A binder for this site must cover aromatic side chains while also satisfying the lysines, arginines and polar loop backbone around them. The site belongs to a phospholipase/carboxylesterase/thioesterase domain-containing protein from a Hydrogenedentes bacterium, and the binder is a 75-residue helical minibinder. All structures and binding effects are model predictions, and experiments might show otherwise.

Target sequence: MIEEVDNDDQIQINRMPIQFSSYHSVQIPNGDYPDPPALIIATHGYGQSCKGFIKHFAPFRDKNILVVAPQGMNQFYWKNGRPGFSWMTRYMREYTITDNLDYMMQLYENIKEEYGFDSEKVFLLGFSQGVAMAFRFASSGHIKPRGVIACGGDLPPDTNEKLDSLEPYPVLVVHGTKDKTVVQQKGEECIEALTKHNFSVEKHFHNEGHEIPDDTVTVIGDWIEKQLSG

Starting binder: DDDDDYQELLNEELDPKEAVEFARIFNSTVLVDDDALDAGLAALLASGRKITPSDVMSFLYHLADGSSAEDFLAR

The predicted pose of the binder on its target:
Amino acid sequence: MIEEVDNDDQIQINRMPIQFSSYHSVQIPNGDYPDPPALIIATHGYGQSCKGFIKHFAPFRDKNILVVAPQGMNQFYWKNGRPGFSWMTRYMREYTITDNLDYMMQLYENIKEEYGFDSEKVFLLGFSQGVAMAFRFASSGHIKPRGVIACGGDLPPDTNEKLDSLEPYPVLVVHGTKDKTVVQQKGEECIEALTKHNFSVEKHFHNEGHEIPDDTVTVIGDWIEKQLSG
Amino acid sequence: DDDDDYQELLNEELDPKEAVEFARIFNSTVLVDDDALDAGLAALLASGRKITPSDVMSFLYHLADGSSAEDFLAR
Repeated sequence: MIEEVDNDDQIQINRMPIQFSSYHSVQIPNGDYPDPPALIIATHGYGQSCKGFIKHFAPFRDKNILVVAPQGMNQFYWKNGRPGFSWMTRYMREYTITDNLDYMMQLYENIKEEYGFDSEKVFLLGFSQGVAMAFRFASSGHIKPRGVIACGGDLPPDTNEKLDSLEPYPVLVVHGTKDKTVVQQKGEECIEALTKHNFSVEKHFHNEGHEIPDDTVTVIGDWIEKQLSG
Repeated sequence: DDDDDYQELLNEELDPKEAVEFARIFNSTVLVDDDALDAGLAALLASGRKITPSDVMSFLYHLADGSSAEDFLAR
């Protein structure tokens, strides 16, 4: 279906949906479990890739957890020519956000069919730019999240504006105290906003920079297991 | 390693042209107004300080909060 999205006197710009491939990585639990796994959907930061990002979660192979890392559809090139991926662009930005969300929704359903997981045990984890996408997907109404892990990022304004209309979900806010890319105050503001709107929020501020340290992955895993026990 | 060369990419010094290009690309994330972005970048570049992608990202978040370039540069 063709949709007009802009009209600049005598020139129309139209949008038409197309088939376009995007990519994702999957980490399957080691061993056999009697119950379907929990699911983590992990959204990488600006300029990262699904392959690189999923490596953080290698320790979760020994848990009954399926990890899926979608890759942002919007490719660019770093200065050195390496591909990087983003969840949004300036050109028709809102459409790029919704296109990535639609991709994540389709991926969720395909992963359920191909691998199986417990739909009552779905977590969103985001890093940096990916925190916005984790919150957007968790608040989309497509799923009922068991929790959200926000690492080194910001609560996006569009989610912040609708917090009163959402059924609260547990959130773990992770942030580096030495983060010079996204200052720690952004994590503090995220905690404050969510707490004000009756979300259950836990804080883990580590002593590193703009990253997910290995010992933080252990904390994340412990937090997830706590949510699953309740 | 975490993300191969991700930390190296974030901390690699940019020349003024590269910093402007990166800022405009990254502004898809933060949405600083174009006039504020242009004015802010001019001030950042005039400061003569070393500029990395990490610095540009932090700067854009600072501007998006409605704070001035002068306040950022005073840090």

Each candidate swaps binder residues in the baseline, the best design so far, and is compared with it.

## Candidate 1: D3E+T29F

Binder D3 rests against target Q48, and binder T29 hydrogen-bonds to target Q129. Swap in D3E+T29F and the predicted binding ends up far weaker. E3 shifts to target H56, while F29 touches Q129 without the hydrogen bond. Binder S28 also loses target M88, suggesting that the ring disturbs its neighbour, though either swap could be responsible.

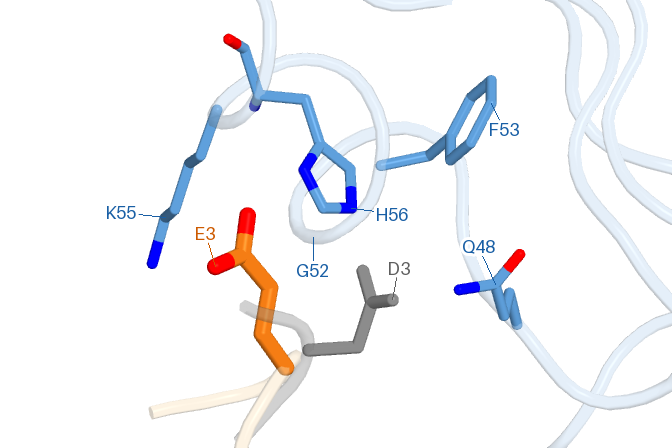
D3E near target Q48 and H56, with the old side chain gray, the new one orange and target residues blue. Only one of the repeated predictions is pictured each time, with dashes for its possible hydrogen bonds; only those that persist from model to model count as bonds in the text.

## Candidate 2: Y6Q+F22M

Binder Y6 lies against target Q48, W78 and F127, and binder F22 against target Y46 and W78. The Y6Q+F22M variant is expected to bind less avidly than the baseline. Q6 gains a hydrogen bond to the target's S49 backbone, but neither new residue packs against W78. Flexible chains probably cover this aromatic surface less well than rings.

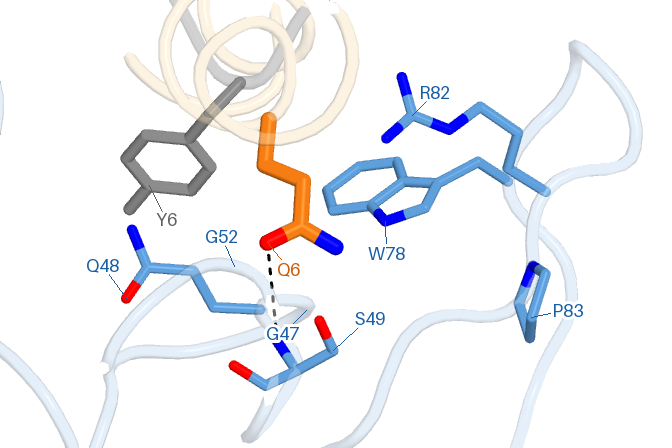
Y6Q beside target Q48, S49 and W78.

## Candidate 3: S28M

Binder S28, in helix 2, touches target M88, T89 and R90 and hydrogen-bonds to M88 and R93. According to the prediction, S28M makes the binder worse at holding the target. M28 keeps T89 and R90 but loses both hydrogen bonds, plausibly because its bulk prevents a close approach.

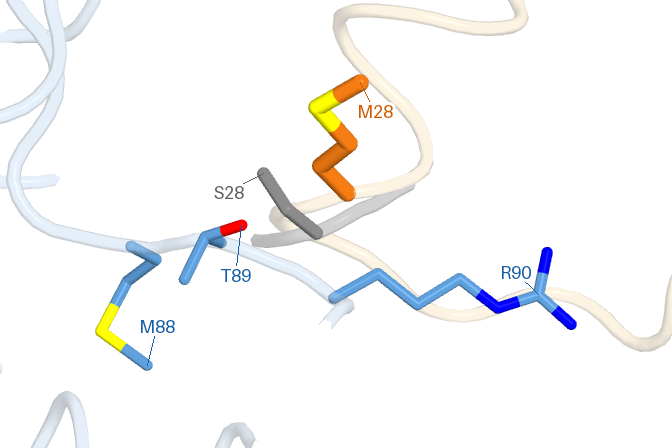
S28M beside target M88, T89 and R90.

## Candidate 4: Y6H+L10G

In binder helix 1, Y6 contacts target Q48, W78 and F127, while L10 only grazes target W78, T181 and H210. With Y6H+L10G, the design ends up a far weaker binder in the model. No reliable pose emerges. Histidine offers less hydrophobic surface, and glycine may loosen the helix.

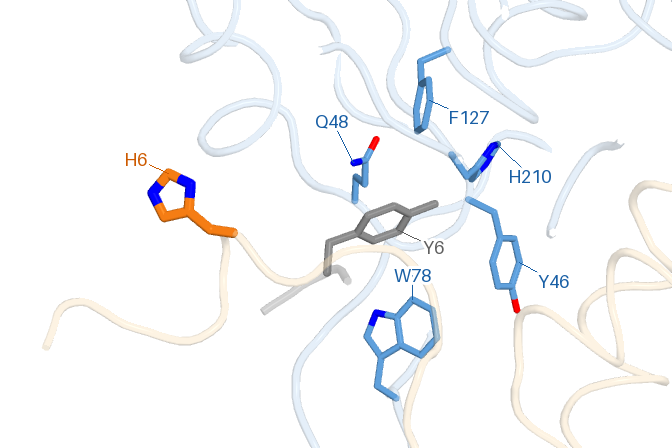
Y6H overlaid on the baseline pose, near target Q48, W78 and F127.

## Candidate 5: D2Y+T29K

Binder D2 sits in a loop just brushing target G52, and binder T29 bonds to target Q129. The D2Y+T29K variant is predicted to bind far less avidly than the baseline. Its placement is too uncertain to show contacts, but lysine may be too long for the threonine site.

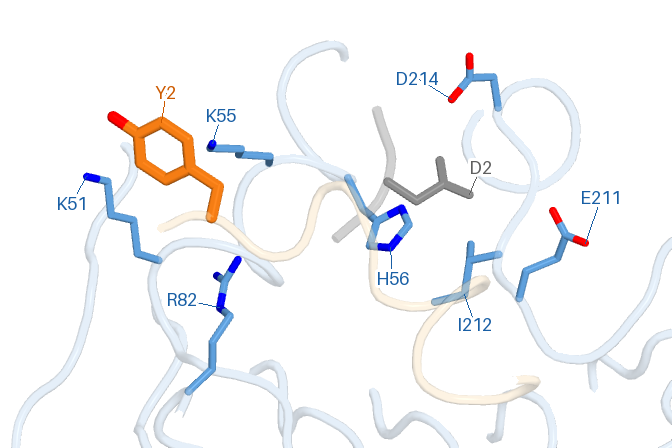
D2Y overlaid on the baseline pose, near target K51, K55 and H56.

## Candidate 6: D5S+L10F

Binder D5 forms a salt bridge with target R82, and binder L10 lightly touches target W78. By the prediction, D5S+L10F leaves the binder much worse at holding the target. F10 packs against W78, but the salt bridge disappears, as does the bond from binder Q7 to target H210. The added packing apparently cannot repay these polar losses.

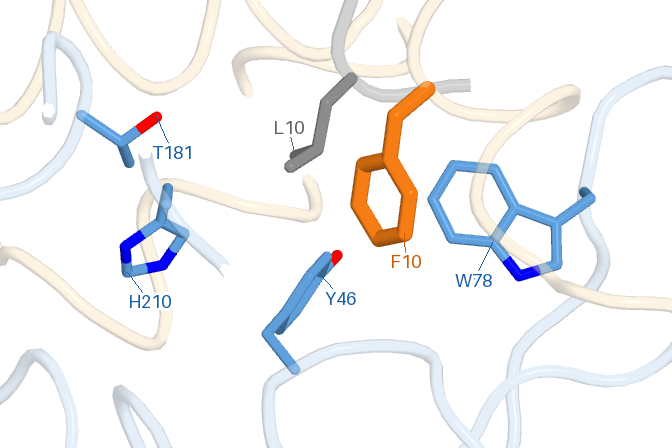
L10F among target Y46, W78, T181 and H210.

## Candidate 7: D3N+D65N

Binder D3 touches target Q48, while D65, in binder helix 4, pairs with target K186 near the like-charged E189. Swap in D3N+D65N and the computed binding is weaker. N3 hydrogen-bonds to target H56 and N65 to K186. Removing two negative charges may cost more attraction to this basic site than it saves in repulsion.

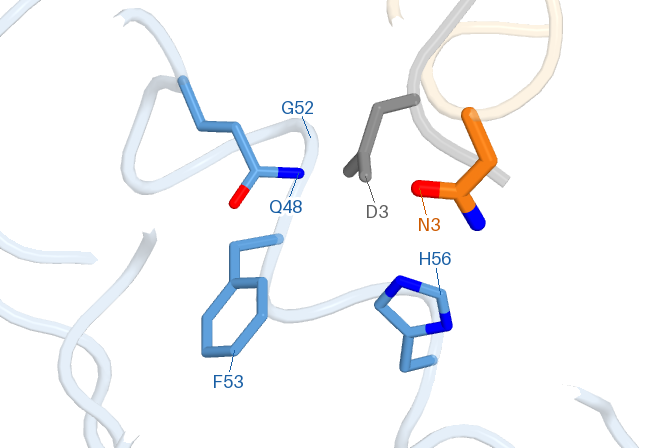
D3N near target Q48, G52 and H56.

## Candidate 8: D2Y+N27Y

Binder D2 and N27 scarcely reach target G52 and R90, respectively. The D2Y+N27Y variant is expected to bind about as well as the baseline and is not kept. Y2 meets target H56 and Y27 hydrogen-bonds to R90, but binder S28 loses target M88 and T89, so gains and losses may cancel. Tolerance of D2Y here points to T29K as the likelier problem in candidate 5.

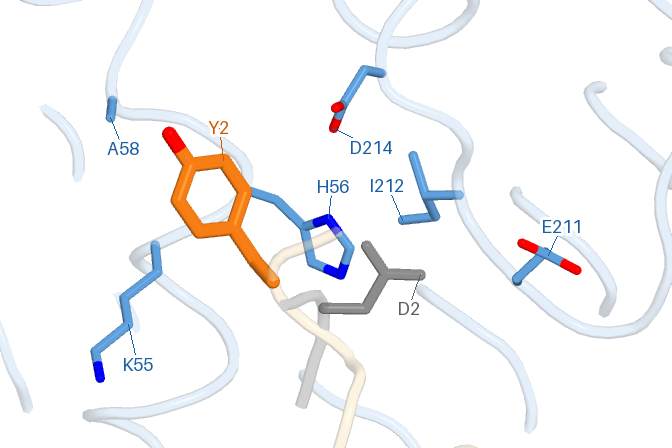
D2Y near target K55, H56 and E211.

## Candidate 9: D2N+M57K

Binder D2 skims target G52, and M57, in binder helix 4, leans on target T181. According to the model, D2N+M57K makes the binder far worse at holding the target. The complex has no dependable pose. Since position 2 can accept tyrosine, a charge at the packed position 57 is the more probable cause.

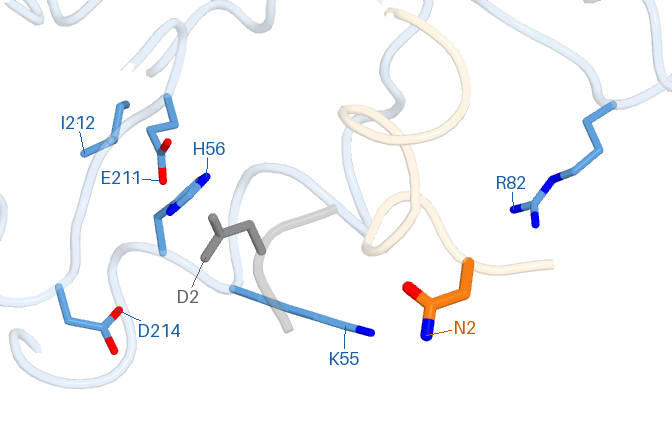
D2N overlaid on the baseline pose, near target K55, H56 and R82.

## Candidate 10: S28L+D65K

Binder S28 sits against the target loop from M88 to R90, and binder D65 pairs with target K186. Swap in S28L+D65K and the predicted binding falls sharply. The pose is uncertain, but leucine may crowd the loop, and lysine would face a like charge in K186.

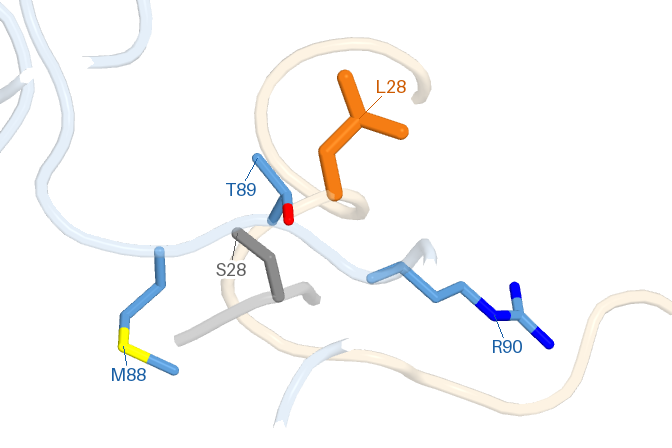
S28L beside target M88, T89 and R90.

## Candidate 11: F22Y

F22, in binder helix 2, contacts the rings of target Y46 and W78. The F22Y variant is predicted to bind less avidly than the baseline. Y22 keeps both partners, so the contacts do not explain the loss. The added hydroxyl may shed water without finding a hydrogen bond in return.

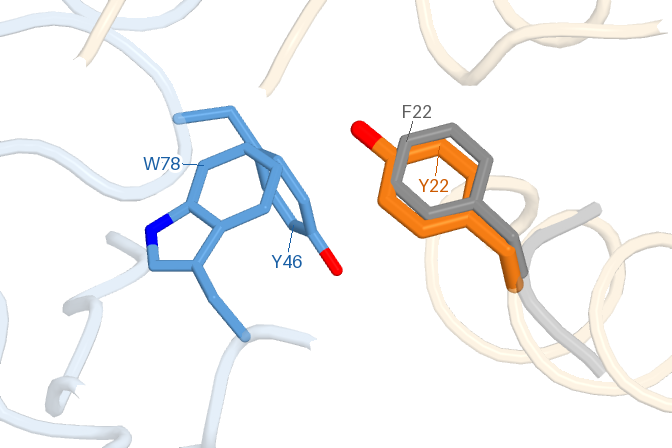
F22Y beside target Y46 and W78.

## Candidate 12: L31N+D33P

In the loop after binder helix 2, L31 touches target R93, while D33 has no lasting target contact. According to the prediction, L31N+D33P makes the binder better at holding the target, and both swaps enter the baseline. N31 still touches R93 and P33 stays clear, so no new contact accounts for the gain. Proline may stiffen the loop, or asparagine may suit its turn.

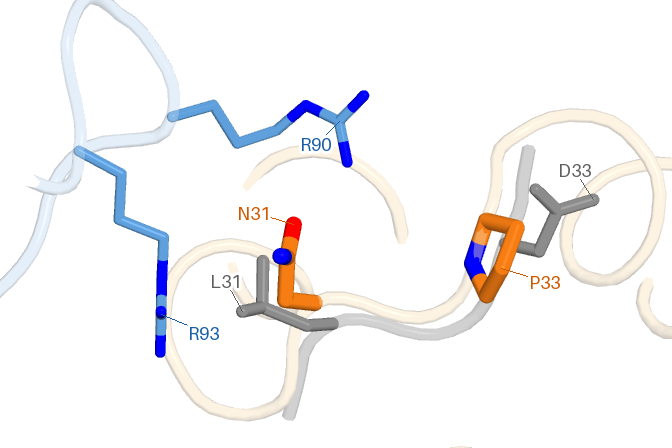
L31N+D33P with target R90 and R93.

## Candidate 13: I25R

In the current baseline, I25 of binder helix 2 makes only glancing contact with target Y46. Swap in I25R and the modelled binding ends up stronger, so the swap is carried forward. R25 hydrogen-bonds to Y46 and reaches target F76, while binder N31 gains a bond to target R90. A long chain with a charged tip seems to suit this position better than a branched hydrophobic one.

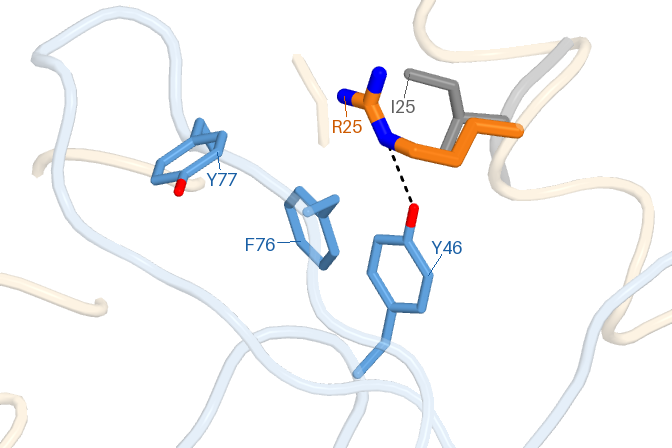
I25R with target Y46, F76 and Y77.

## Candidate 14: Y6W+S28G

Binder Y6 contacts target Q48, W78 and F127 and bonds to the Y46 backbone. Binder S28 lies against target M88 to R90 and bonds to R93. The Y6W+S28G variant is expected to bind more avidly than the baseline, and replaces it. W6 keeps the same partners, G28 retains only the backbone bond to R93, and binder V32 gains one to R90. The larger ring may fill its site better, or glycine may let the helix settle closer, but neither swap is tested alone.

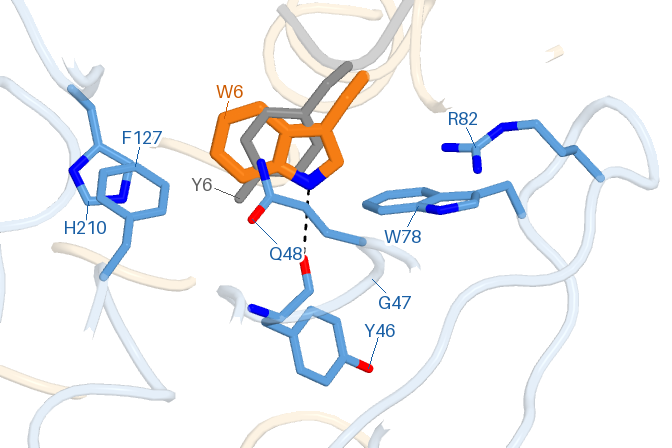
Y6W among target Y46, Q48, W78 and F127.

## Candidate 15: R25K

Binder R25 bonds to target Y46 and rests on target F76. In the prediction, R25K makes the binder no better or worse at holding the target, and arginine stays. K25 only brushes target Y46, F76 and Y77. Length or positive charge may therefore matter more than arginine's particular contacts.

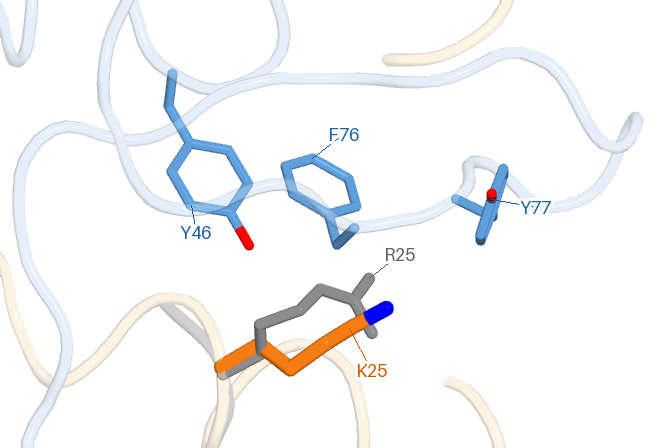
R25K with target Y46, F76 and Y77.

## Candidate 16: D3S+P53M

Binder D3 now touches target Q48 and G52, hydrogen-bonds to target S49 and forms a salt bridge with target R82. Binder P53 hardly reaches target W78. Swap in D3S+P53M and the design ends up a weaker binder in the model. M53 packs against W78, but S3 has no stable contact, and binder F22 loses W78. Either the lost aspartate network or competition for W78 could explain the decline.

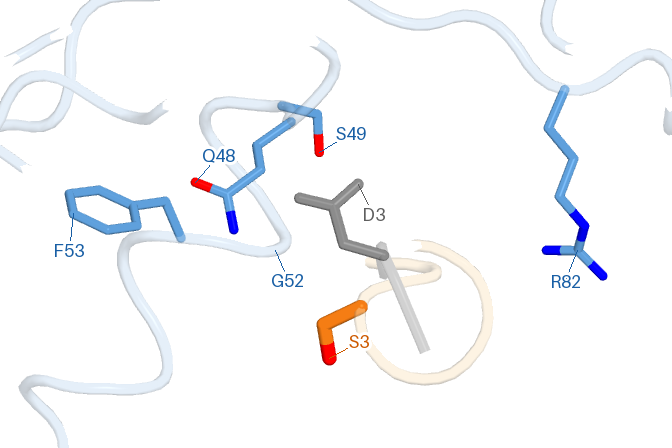
D3S near target Q48, S49, G52 and R82.

## Candidate 17: T29I

Binder T29 hydrogen-bonds to target Q129 and, through its backbone, to target R93. The T29I variant is predicted to bind less avidly than the baseline. I29 keeps the R93 bond and adds packing against target Y46 but cannot bond to Q129. The hydroxyl is probably worth more than extra hydrophobic contact, consistent with the candidates containing T29F and T29K.

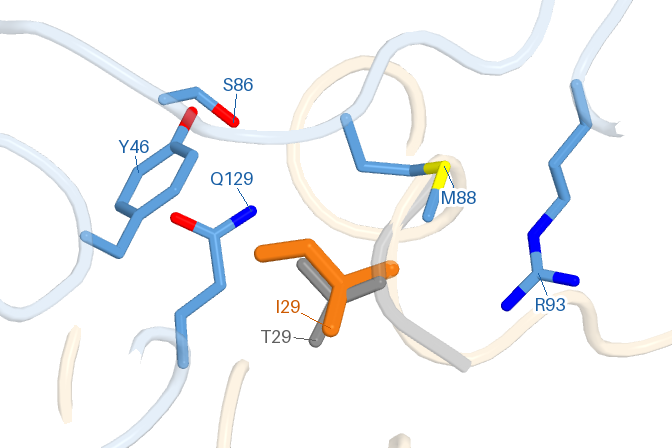
T29I among target Y46, R93 and Q129.

## What the target favors

The best design is candidate 14, which carries Y6W+I25R+S28G+L31N+D33P. It is predicted to bind far better than the start, with a confidently modelled interface.

Final binder: DDDDDWQELLNEELDPKEAVEFARRFNGTVNVPDDALDAGLAALLASGRKITPSDVMSFLYHLADGSSAEDFLAR

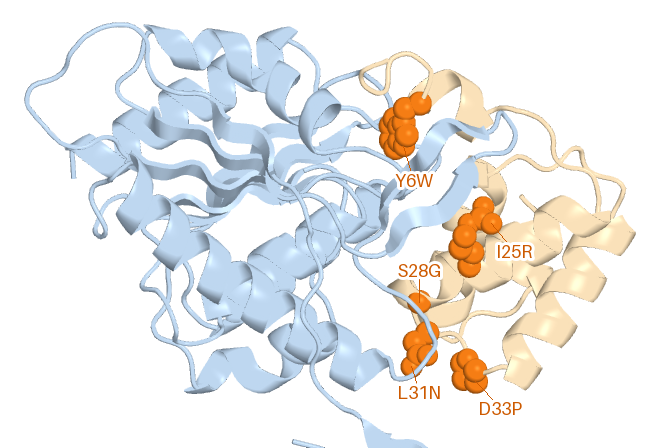
The final complex, with the target pale blue, the binder pale orange and the side chains that differ from the start as orange spheres.

The predictions favor a large aromatic at binder position 6 and phenylalanine at 22, which together with F26 cover target Y46, W78 and F127. Further along binder helix 2, they favor arginine or lysine at 25, a very small residue at 28 and threonine at 29 for target Q129. Asparagine at 31 and proline at 33 are supported only as a pair.

Around this core, binder acids meet target bases: D3 and D5 with R82, E12 and E18 with K79, D34 with R90, and D65 with K186. Binder S54, M57 and S58 hold the target loop at T181, although the two serines are never varied.

The predictions argue against bulk at 28, replacing threonine at 29 and adding a hydroxyl at 22. On the less direct evidence of paired swaps, they also disfavor shrinking residue 6, replacing leucine at 10, placing lysine at 57 and removing the acids at 3, 5 or 65.